# An antibody Fv against the ribosomal silencing factor RsfS

A tryptophan stands on a β-strand of RsfS, the ribosomal silencing factor of a Chloroflexota bacterium, offering a broad indole face to any partner. An antibody Fv was mutated against this protein, and each mutant was compared with the parent sequence, the best design up to that point. All structures and effects on binding described here came from computational prediction, not from experiment.

Target sequence: MERPRRVKSPRKLPRKAEPQGILDFAHLAIDAVESKKGSAIVLLDVRNLSMFTDYFLICSGESERQIKAIAGGVQEALDTGGLRRLGHEGSAESGWVLLDYGDLMVHIFAPEQRDYYDLEELWKEAPRVVTIQ

Starting Fv: VH: EVQLVESGGGLVQPGGSLRLSCAASGYPLGSKAFNWVRQAPGKGLEWVGMILVVFGGARYNQKFKDRFTISVDKSKNTLYLQMNSLRAEDTAVYYCAREDPDLPAPAFAYWGQGTLVTVSS VL: DIQMTQSPSSLSASVGDRVTITCRASKTINYSLAWYQQKPGKAPKLLIYSADKLYSGVPSRFSGSGSGTDFTLTISSLQPEDFATYYCQQFYGGTVTFGQGTKVEIK

Folding the sequences together gives this model.
Amino acid sequence: MERPRRVKSPRKLPRKAEPQGILDFAHLAIDAVESKKGSAIVLLDVRNLSMFTDYFLICSGESERQIKAIAGGVQEALDTGGLRRLGHEGSAESGWVLLDYGDLMVHIFAPEQRDYYDLEELWKEAPRVVTIQ
Amino acid sequence: EVQLVESGGGLVQPGGSLRLSCAASGYPLGSKAFNWVRQAPGKGLEWVGMILVVFGGARYNQKFKDRFTISVDKSKNTLYLQMNSLRAEDTAVYYCAREDPDLPAPAFAYWGQGTLVTVSS
Amino acid sequence: DIQMTQSPSSLSASVGDRVTITCRASKTINYSLAWYQQKPGKAPKLLIYSADKLYSGVPSRFSGSGSGTDFTLTISSLQPEDFATYYCQQFYGGTVTFGQGTKVEIK
């Protein structure tokens, strides 16, 4: 898929590929989670199972401060990549942060909240696109 | 202020069906669960199930999984409990209850006043 | 499923008494426990979350303690408005179970 050019202002030199679909944004978000030492990263493909979104990205932070850092890192990476956030719910203090990007929903949990809601069991039939410890 | 108002209760014959509604107000995006809890006359509280509104997924007390269905109409900010194959032991006040999105625990901070379902021939 | 057993099932007490209600889980649930108060004809009201955290607006005479399998709700000085039924509730592992309730009656 080597499309070198798509731009409108500078010369037609190819740029580094921009994120082109929601999976590219999901991988940017995963990189951001990893850069903040987030753990237990799962990307679920729910396109055939959910009428609310296409992908769930689920990850864990071990402290309120780390959850806040992960959330901030994801927001910065996706904003820089050109994906607008549609909504935000929860808080690091509550142990569950939801970042709604429409076709991608990013869930950042404290471990106790993650165990209680167990979204992976709820959506166990969803293909796991990514799993990182 | 969060408010929950249940409706749709009433008298129904054994084997019948009934749909309860819970109208919610006070606006969240719905990241936390909404729950149905019932209480038979003179008895304790019994969890029926929950729905994670953002995900649309529901989880049930296994006792009810085959007969009861929880759903949401997000545009009306309303939750439903569809009850089928009702039995006399399903006679209860049915509450909807909501977690507080600002607490680090899924405790039920907001409750409706309940709606009575009576299953009697 | 995790069973929650409350003790006692009922008790009689006077205004000013210290009241203690216990709740036991059939498996460890760490701190994933809440306490509720319910008066006749009313919905339950959250008192305590995460075993020992007082919910906003709840009087400080209520306190919770315990972890793992054994939990206690204490009312340090019973007031007339505290005559009610109390329930514990677990939130471990994605399921919810209530204790059977403890009725606190005026002596």
């Amino acid at each position: 898929m080597e499309r070198p050019r798509r731009v409108k202002s500078p010369r037609k030199l190819p740029r580094k590929a921009e994120p082109q679909g929601i999976l590219d944004f999901a991988h940017l978000a995963i990189d951001a989670v990893e850069s903040k030492k987030g753990s237990a990263i799962v990307l679920l493909d729910v396109r055939n199972l959910s009428m609310f979104t296409d992908y769930f990205l689920i990850c864990s932070g071990e402290s309120e401060r780390q959850i806040k850092a992960i959330a901030g890192g994801v927001q910065e990476a996706l904003d820089t990549g050109g994906l607008r956030r549609l909504g935000h719910e929860g808080s690091a203090e509550s142990g569950w942060v939801l970042l709604d990007y429409g076709d991608l929903m990013v869930h950042i949990f404290a471990p106790e909240q993650r165990d209680y809601y167990d979204l992976e069991e709820l959506w166990k039939e969803a293909p796991r696109v990514v799993t990182i410890q | 202020e969060v408010q929950l108002v249940e409706s749709g209760g009433g008298l129904v014959q054994p084997g019948g069906s009934l749909r309860l509604s819970c109208a919610a107000s006070g606006y969240p995006l719905g990241s936390k669960a909404f729950n149905w809890v019932r209480q038979a006359p003179g008895k304790g509280l019994e969890w029926v199930g929950m729905i994670l509104v953002v995900f649309g997924g529901a989880r049930y007390n296994q006792k009810f999984k085959d007969r009861f269905t929880i759903s949401v109409d997000k545009s009306k900010n309303t939750l439903y409990l569809q009850m089928n194959s009702l039995r006399a032991e399903d006679t209860a006040v049915y509450y909807c209850a909501r977690e507080d999105p600002d607490l680090p625990a899924p405790a039920f901070a907001y409750w409706g006043q309940g709606t009575l379902v009576t299953v009697s021939s | 499923d995790i069973q929650m057993t409350q003790s006692p099932s009922s008790l009689s007490a006077s205004v000013g008494d210290r009241v203690t209600i216990t709740c036991r889980a059939s498996k460890t649930i760490n701190y994933s426990l809440a306490w509720y108060q319910q008066k006749p004809g009313k919905a339950p009201k959250l008192l305590i979350y995460s075993a020992d955290k007082l919910y906003s607006g709840v009087p400080s005479r209520f306190s919770g303690s315990g972890s793992g399998t054994d939990f206690t709700l204490t009312i340090s000085s019973l007031q007339p408005e505290d005559f009610a039924t109390y329930y514990c509730q677990q939130f471990y592992g994605g399921t919810v179970t209530f204790g059977q309730g403890t009725k606190v009656e005026i002596k």

Residues are numbered sequentially along each chain.

## Heavy-chain L52F and L103I, light-chain G94M

The starting Fv had no reliable pose, so the original residues had no assignable contacts. Together, these mutations were expected to enhance affinity, and they were carried forward. Heavy-chain Phe52, in CDR-H2, settled against target Trp96, Tyr117, Leu119 and Leu122. Light-chain Met94 lay against target Asp118 and Glu121, while heavy-chain Ile103 only grazed target Ser94. A ring among aromatic and aliphatic neighbours plausibly anchored the complex, although its contribution was not isolated.

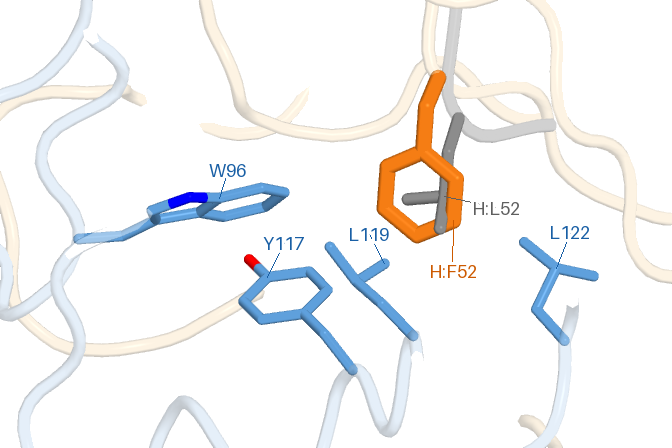
Heavy-chain L52F beside target Trp96, Tyr117, Leu119 and Leu122, with the old side chain gray, the new one orange and target residues blue. Here and below, any dashes link polar atoms that lie close in one sampled model; only those that persist from model to model count as bonds in the text.

## Heavy-chain D102E and P104M, light-chain D52S and V96T

In CDR-H3, Pro104 had rested on target Ser94 and hydrogen-bonded through its backbone to Gln113, while Asp102 brushed Ser94. Light-chain Val96 had grazed target Tyr116, and light-chain Asp52 had no lasting contact.

The mutant was expected to enhance affinity and became the parent sequence. Heavy-chain Met104 spread across target Glu93, Ser94, Gly95, Ala110 and Gln113, and heavy-chain Pro101 gained a backbone hydrogen bond to target Ser91. The other new residues contributed little contact, suggesting that flexible methionine helped by covering more surface.

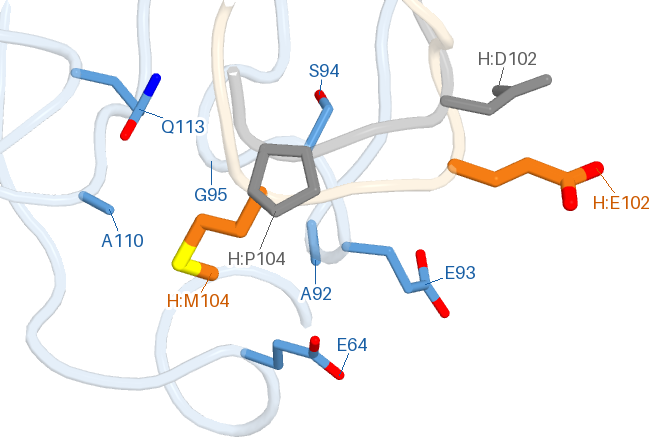
Heavy-chain P104M and D102E near target Glu93, Ser94, Gly95, Ala110 and Gln113.

## Heavy-chain Y27F and G30D, light-chain Y92E

Both CDR-H1 residues had lightly touched target Glu89, and light-chain Tyr92 had skimmed target Asp115 and Tyr116. A large reduction in affinity was expected, and the mutant was discarded. No dependable pose remained. Both new carboxylates were introduced near acidic target residues, so repulsion was a reasonable suspect.

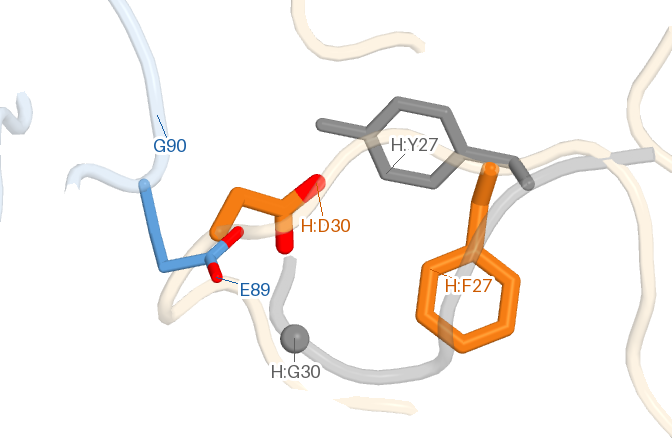
Heavy-chain G30D and Y27F, overlaid on the parent's pose near target Glu89 and Gly90.

## Heavy-chain A105S, light-chain F91L

Heavy-chain Ala105 had brushed target Ser94 and Gln113, while light-chain Phe91 leaned on target Tyr116. This pair was expected to leave affinity essentially unchanged, and the parent sequence stayed. The serine still grazed Gln113 and the leucine still packed against Tyr116, which apparently did not require an aromatic partner here.

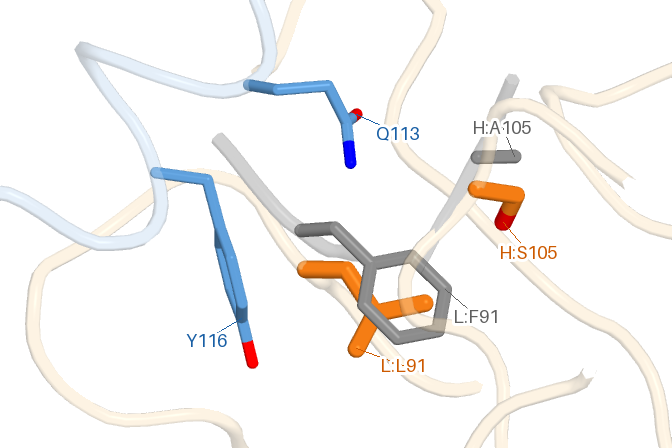
Light-chain F91L and heavy-chain A105S beside target Tyr116 and Gln113.

## Heavy-chain F52P, V53E, F55Y and I103K

Heavy-chain Phe52 had occupied its patch beside target Trp96, and heavy-chain Phe55 had nestled among target Phe56, Trp96, Leu98, Met105, His107, Leu119 and Trp123. Val53 and Ile103 of the binder had only glancing contacts, the former with the target's own Phe52.

The mutant was expected to reduce affinity sharply and was dropped. It had no credible pose. Proline removed one ring and tyrosine brought a hydroxyl to a largely nonpolar pocket; either, or the new charges, could have been responsible.

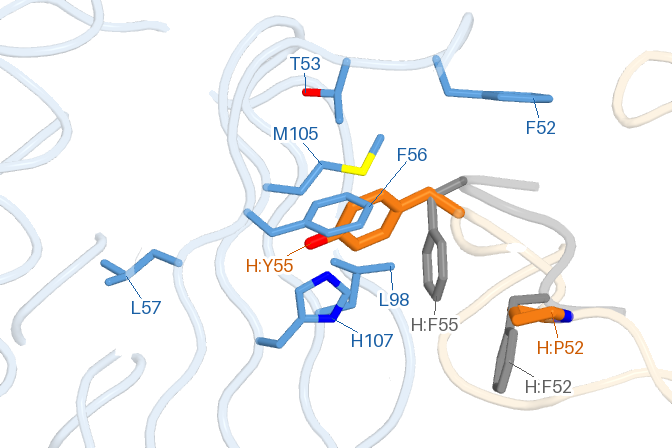
Heavy-chain F55Y and F52P, overlaid on the parent's pose near target Phe56, Leu98, Met105 and His107.

## Heavy-chain A105S, light-chain Y92K

Heavy-chain Ala105 lay at the fringe of target Ser94 and Gln113, and light-chain Tyr92 at the fringe of target Asp115 and Tyr116. Enhanced affinity was expected, and both mutations entered the parent sequence. The serine grazed Gln113 and the lysine made no persistent contact, so contacts did not explain the gain. A positive charge may have suited the acidic surroundings, consistent with the poor showing of the mutant carrying glutamate there.

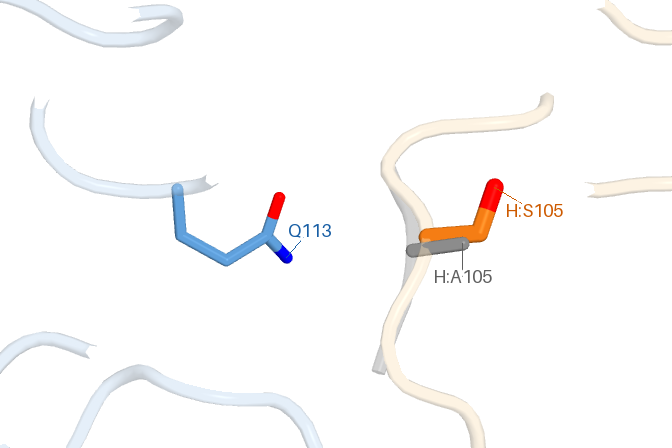
Heavy-chain A105S beside target Gln113.

## Heavy-chain F55A, G57P and P101L

Heavy-chain Phe55 had pressed against target Phe56, Trp96, His107 and Leu119. Heavy-chain Gly57 had skirted target Leu122 and Trp123, and the binder's Pro101 had hydrogen-bonded to target Ser91. These changes were expected to reduce affinity greatly and were not kept. The Fv lost its defined pose, probably because alanine left the pocket empty, though exchanging prolines could also have reshaped both loops.

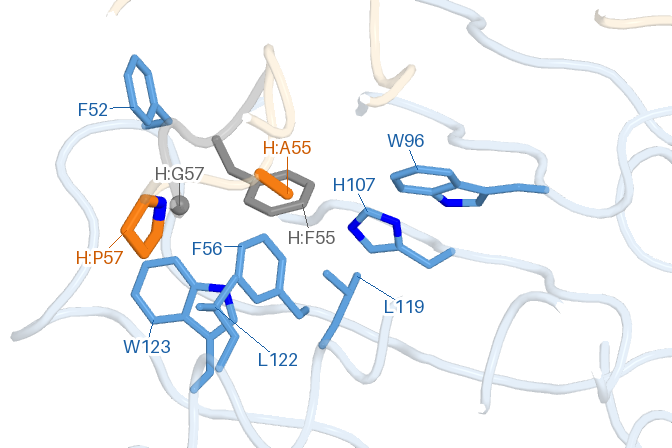
Heavy-chain F55A and G57P near target Phe56, Trp96, His107, Leu119, Leu122 and Trp123.

## Heavy-chain A58V and M104Q, light-chain T96W

Heavy-chain Met104 had covered target Ser94, Gly95, Ala110 and Gln113, with a backbone hydrogen bond to Glu93. Heavy-chain Ala58 and light-chain Thr96 had grazed target Leu122 and Tyr116, respectively.

The combination was expected to reduce affinity, so the parent sequence stood. Glutamine bonded to the Glu93 backbone but lost Ala110, and valine added nothing. The new tryptophan reached target Tyr117, heavy-chain Met50 shifted there from Tyr116, and the bond to target Ser91 disappeared. The added packing seemingly did not repay these losses.

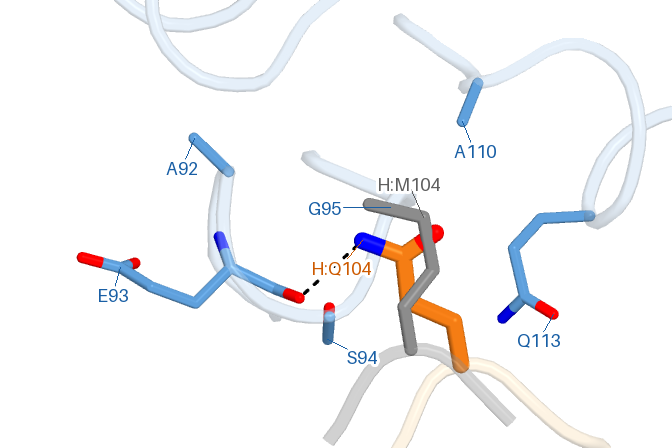
Heavy-chain M104Q near target Glu93, Ser94, Gly95, Ala110 and Gln113.

## Heavy-chain G30S, F52Y, V53Y and E99Y

Heavy-chain Phe52 had packed against target Trp96, Tyr117, Leu119 and Leu122, and heavy-chain Glu99 had hydrogen-bonded to Tyr117. The binder's Gly30 and Val53 were marginal. A steep reduction in affinity was expected, and the mutant was set aside. No pose could be trusted. The tyrosines may have crowded the interface while removing the carboxylate that accepted Tyr117's hydrogen bond.

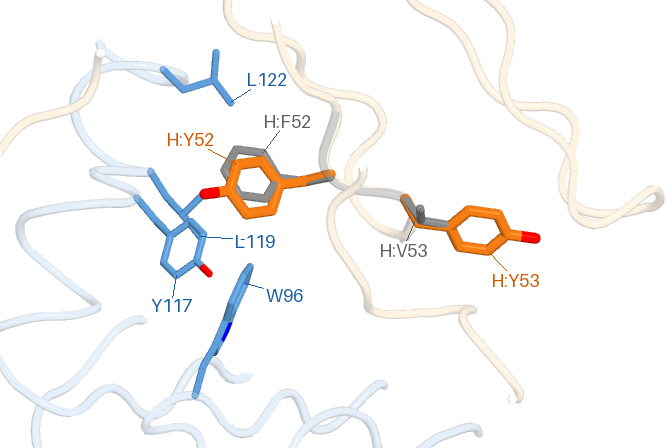
Heavy-chain F52Y and V53Y, overlaid on the parent's pose near target Trp96, Tyr117, Leu119 and Leu122.

## Heavy-chain F55G and E102D, light-chain T96S

Heavy-chain Phe55 had filled the pocket beside target Phe56, whereas heavy-chain Glu102 and light-chain Thr96 had merely brushed target Glu93 and Tyr116. The mutant was expected to reduce affinity severely and was abandoned. Both conservative replacements kept their faint contacts. The glycine formed a backbone hydrogen bond to target Ser50 but gave up all the ring's packing, the likeliest cause of the loss.

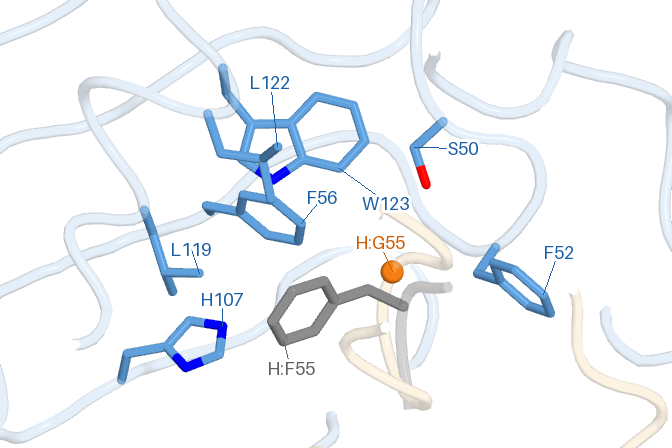
Heavy-chain F55G near target Ser50, Phe56, His107, Leu119 and Trp123.

## Heavy-chain M50S, F55T and I103V, light-chain F91L

Heavy-chain Met50 and light-chain Phe91 had both rested on target Tyr116. Heavy-chain Phe55 had sat in its pocket, and heavy-chain Ile103 had skimmed target Glu93 and Ser94. Affinity was expected to be much reduced, and none of the mutations was adopted. The complex had no settled pose. Small polar residues at heavy-chain positions 50 and 55 presumably could not replace the nonpolar surface removed.

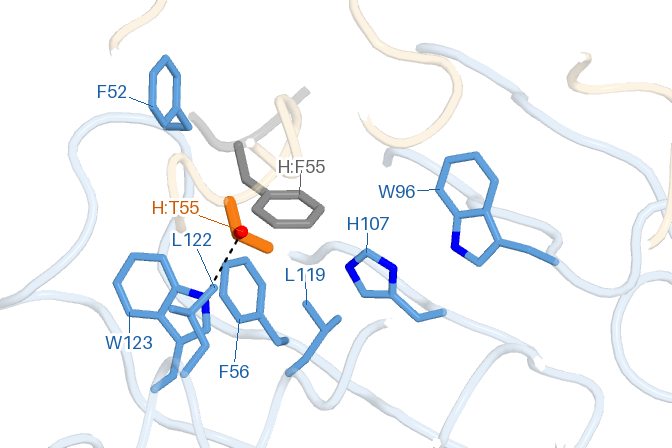
Heavy-chain F55T near target Phe56, Trp96, His107, Leu119 and Trp123.

## Heavy-chain K32F, V53T and F55L, light-chain F91L

Heavy-chain Lys32 had lain against target Trp96, which heavy-chain Phe55 also touched from its pocket. Heavy-chain Val53 had grazed target Phe52, and light-chain Phe91 had met target Tyr116.

Reduced affinity was expected, and the parent sequence was retained. Heavy-chain Phe32 reached target Glu89, Gly90, Trp96 and Leu98, threonine lost contact, and light-chain Leu91 stayed on Tyr116. Heavy-chain Leu55 held target Trp96, His107 and Leu119 but missed Phe56. Partial filling of the pocket may explain why this loss was milder than with other replacements there.

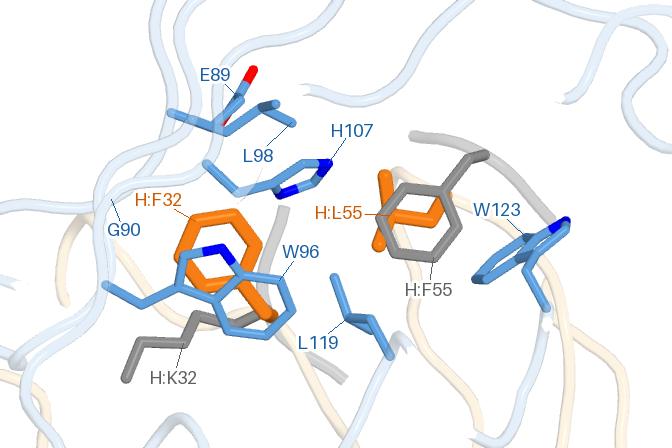
Heavy-chain F55L and K32F near target Glu89, Trp96, Leu98, His107 and Leu119.

## Heavy-chain G30S, K32S, G57D and M104F

Heavy-chain Lys32 had packed on target Trp96, and heavy-chain Met104 had spanned target Glu93 to Gly95, plus Ala110 and Gln113. Both glycines were peripheral. This set was expected to reduce affinity and went no further.

Heavy-chain Ser32 lost Trp96, while the glycine replacements remained peripheral. Heavy-chain Phe104 turned toward target Glu62, Ser63, Glu64 and Ile67, giving up Gln113 and the bond to Glu93. CDR-H2 also lost packing against target Leu98, Met105 and Leu122, so the rigid ring or the shortened residue 32 may have shifted the fit.

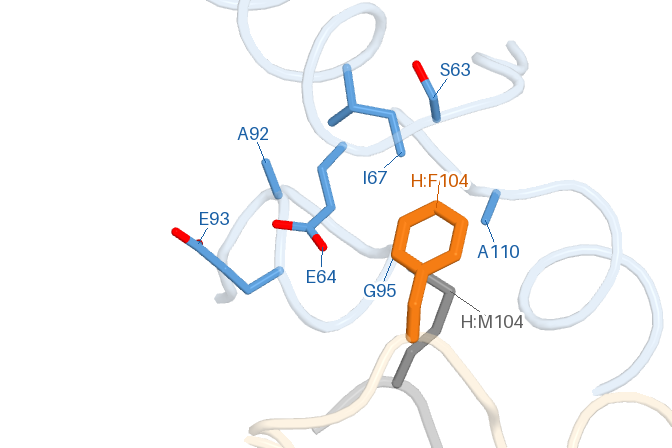
Heavy-chain M104F near target Ser63, Glu64, Ile67, Gly95 and Ala110.

## Light-chain F91L and G93S

In CDR-L3, Phe91 had packed against target Tyr116 and Gly93 had grazed it. The pair was expected to enhance affinity and was carried forward. Both new residues touched Tyr116 only lightly, but light-chain Met94 gained packing against target Tyr116 and Tyr117. Heavy-chain contacts with target Ser91, Met105 and Tyr116 were lost at the same time. A reshaped CDR-L3 may have presented its methionine better, though the contacts did not clearly account for the gain.

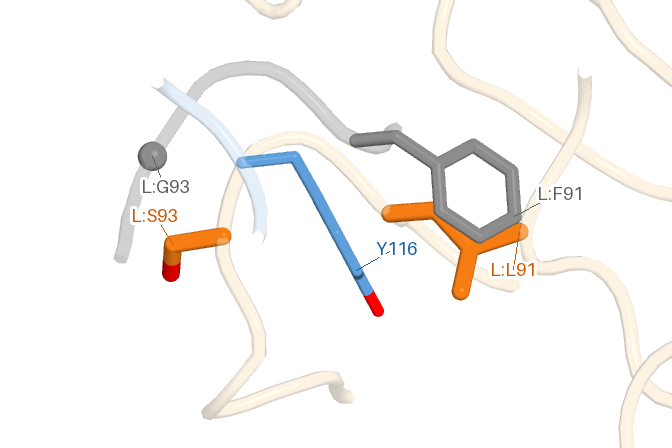
Light-chain F91L and G93S beside target Tyr116.

## What RsfS asks of a binder

This last mutant was the best overall. It was expected to have much higher affinity than the starting Fv, although its interface was modelled with only moderate confidence.

Final Fv: VH: EVQLVESGGGLVQPGGSLRLSCAASGYPLGSKAFNWVRQAPGKGLEWVGMIFVVFGGARYNQKFKDRFTISVDKSKNTLYLQMNSLRAEDTAVYYCAREDPEIMSPAFAYWGQGTLVTVSS VL: DIQMTQSPSSLSASVGDRVTITCRASKTINYSLAWYQQKPGKAPKLLIYSASKLYSGVPSRFSGSGSGTDFTLTISSLQPEDFATYYCQQLKSMTTTFGQGTKVEIK

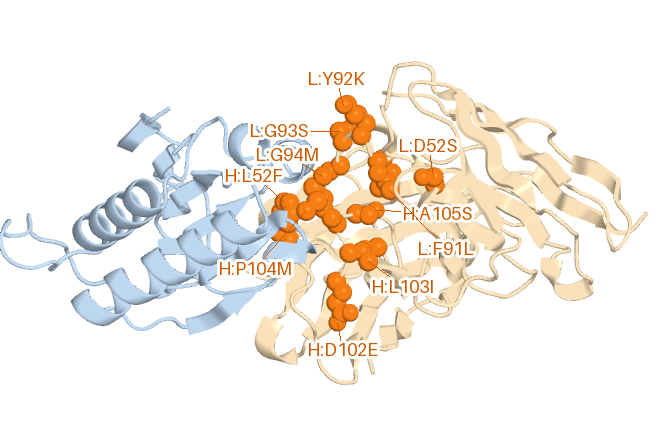
The final complex, with the target pale blue, the binder pale orange and side chains differing from the start shown as orange spheres.

The predictions favored phenylalanines at heavy-chain positions 52 and 55, both touching target Trp96 and Leu119. The first also met target Tyr117 and Leu122, while the second filled the pocket lined by target Phe56, Leu98, Met105, His107 and Trp123. Heavy-chain Lys32 added packing on Trp96, and heavy-chain Val54 on target Glu89 and Leu98.

Around this core, the favored design offered hydrogen bonds from heavy-chain Glu99 to target Tyr117 and from heavy-chain Arg59 to the backbone of target Tyr117 and Asp118. It placed flexible methionines at heavy-chain position 104, against target Ser94 and Gln113, and at light-chain position 94, which shared target Tyr116 with heavy-chain Pro106.

The predictions disfavored mutants that shrank or hydroxylated either central ring, replaced heavy-chain Met104, or added acids near target Glu89 and Asp115. Because mutations always came in groups, these preferences remained inferences.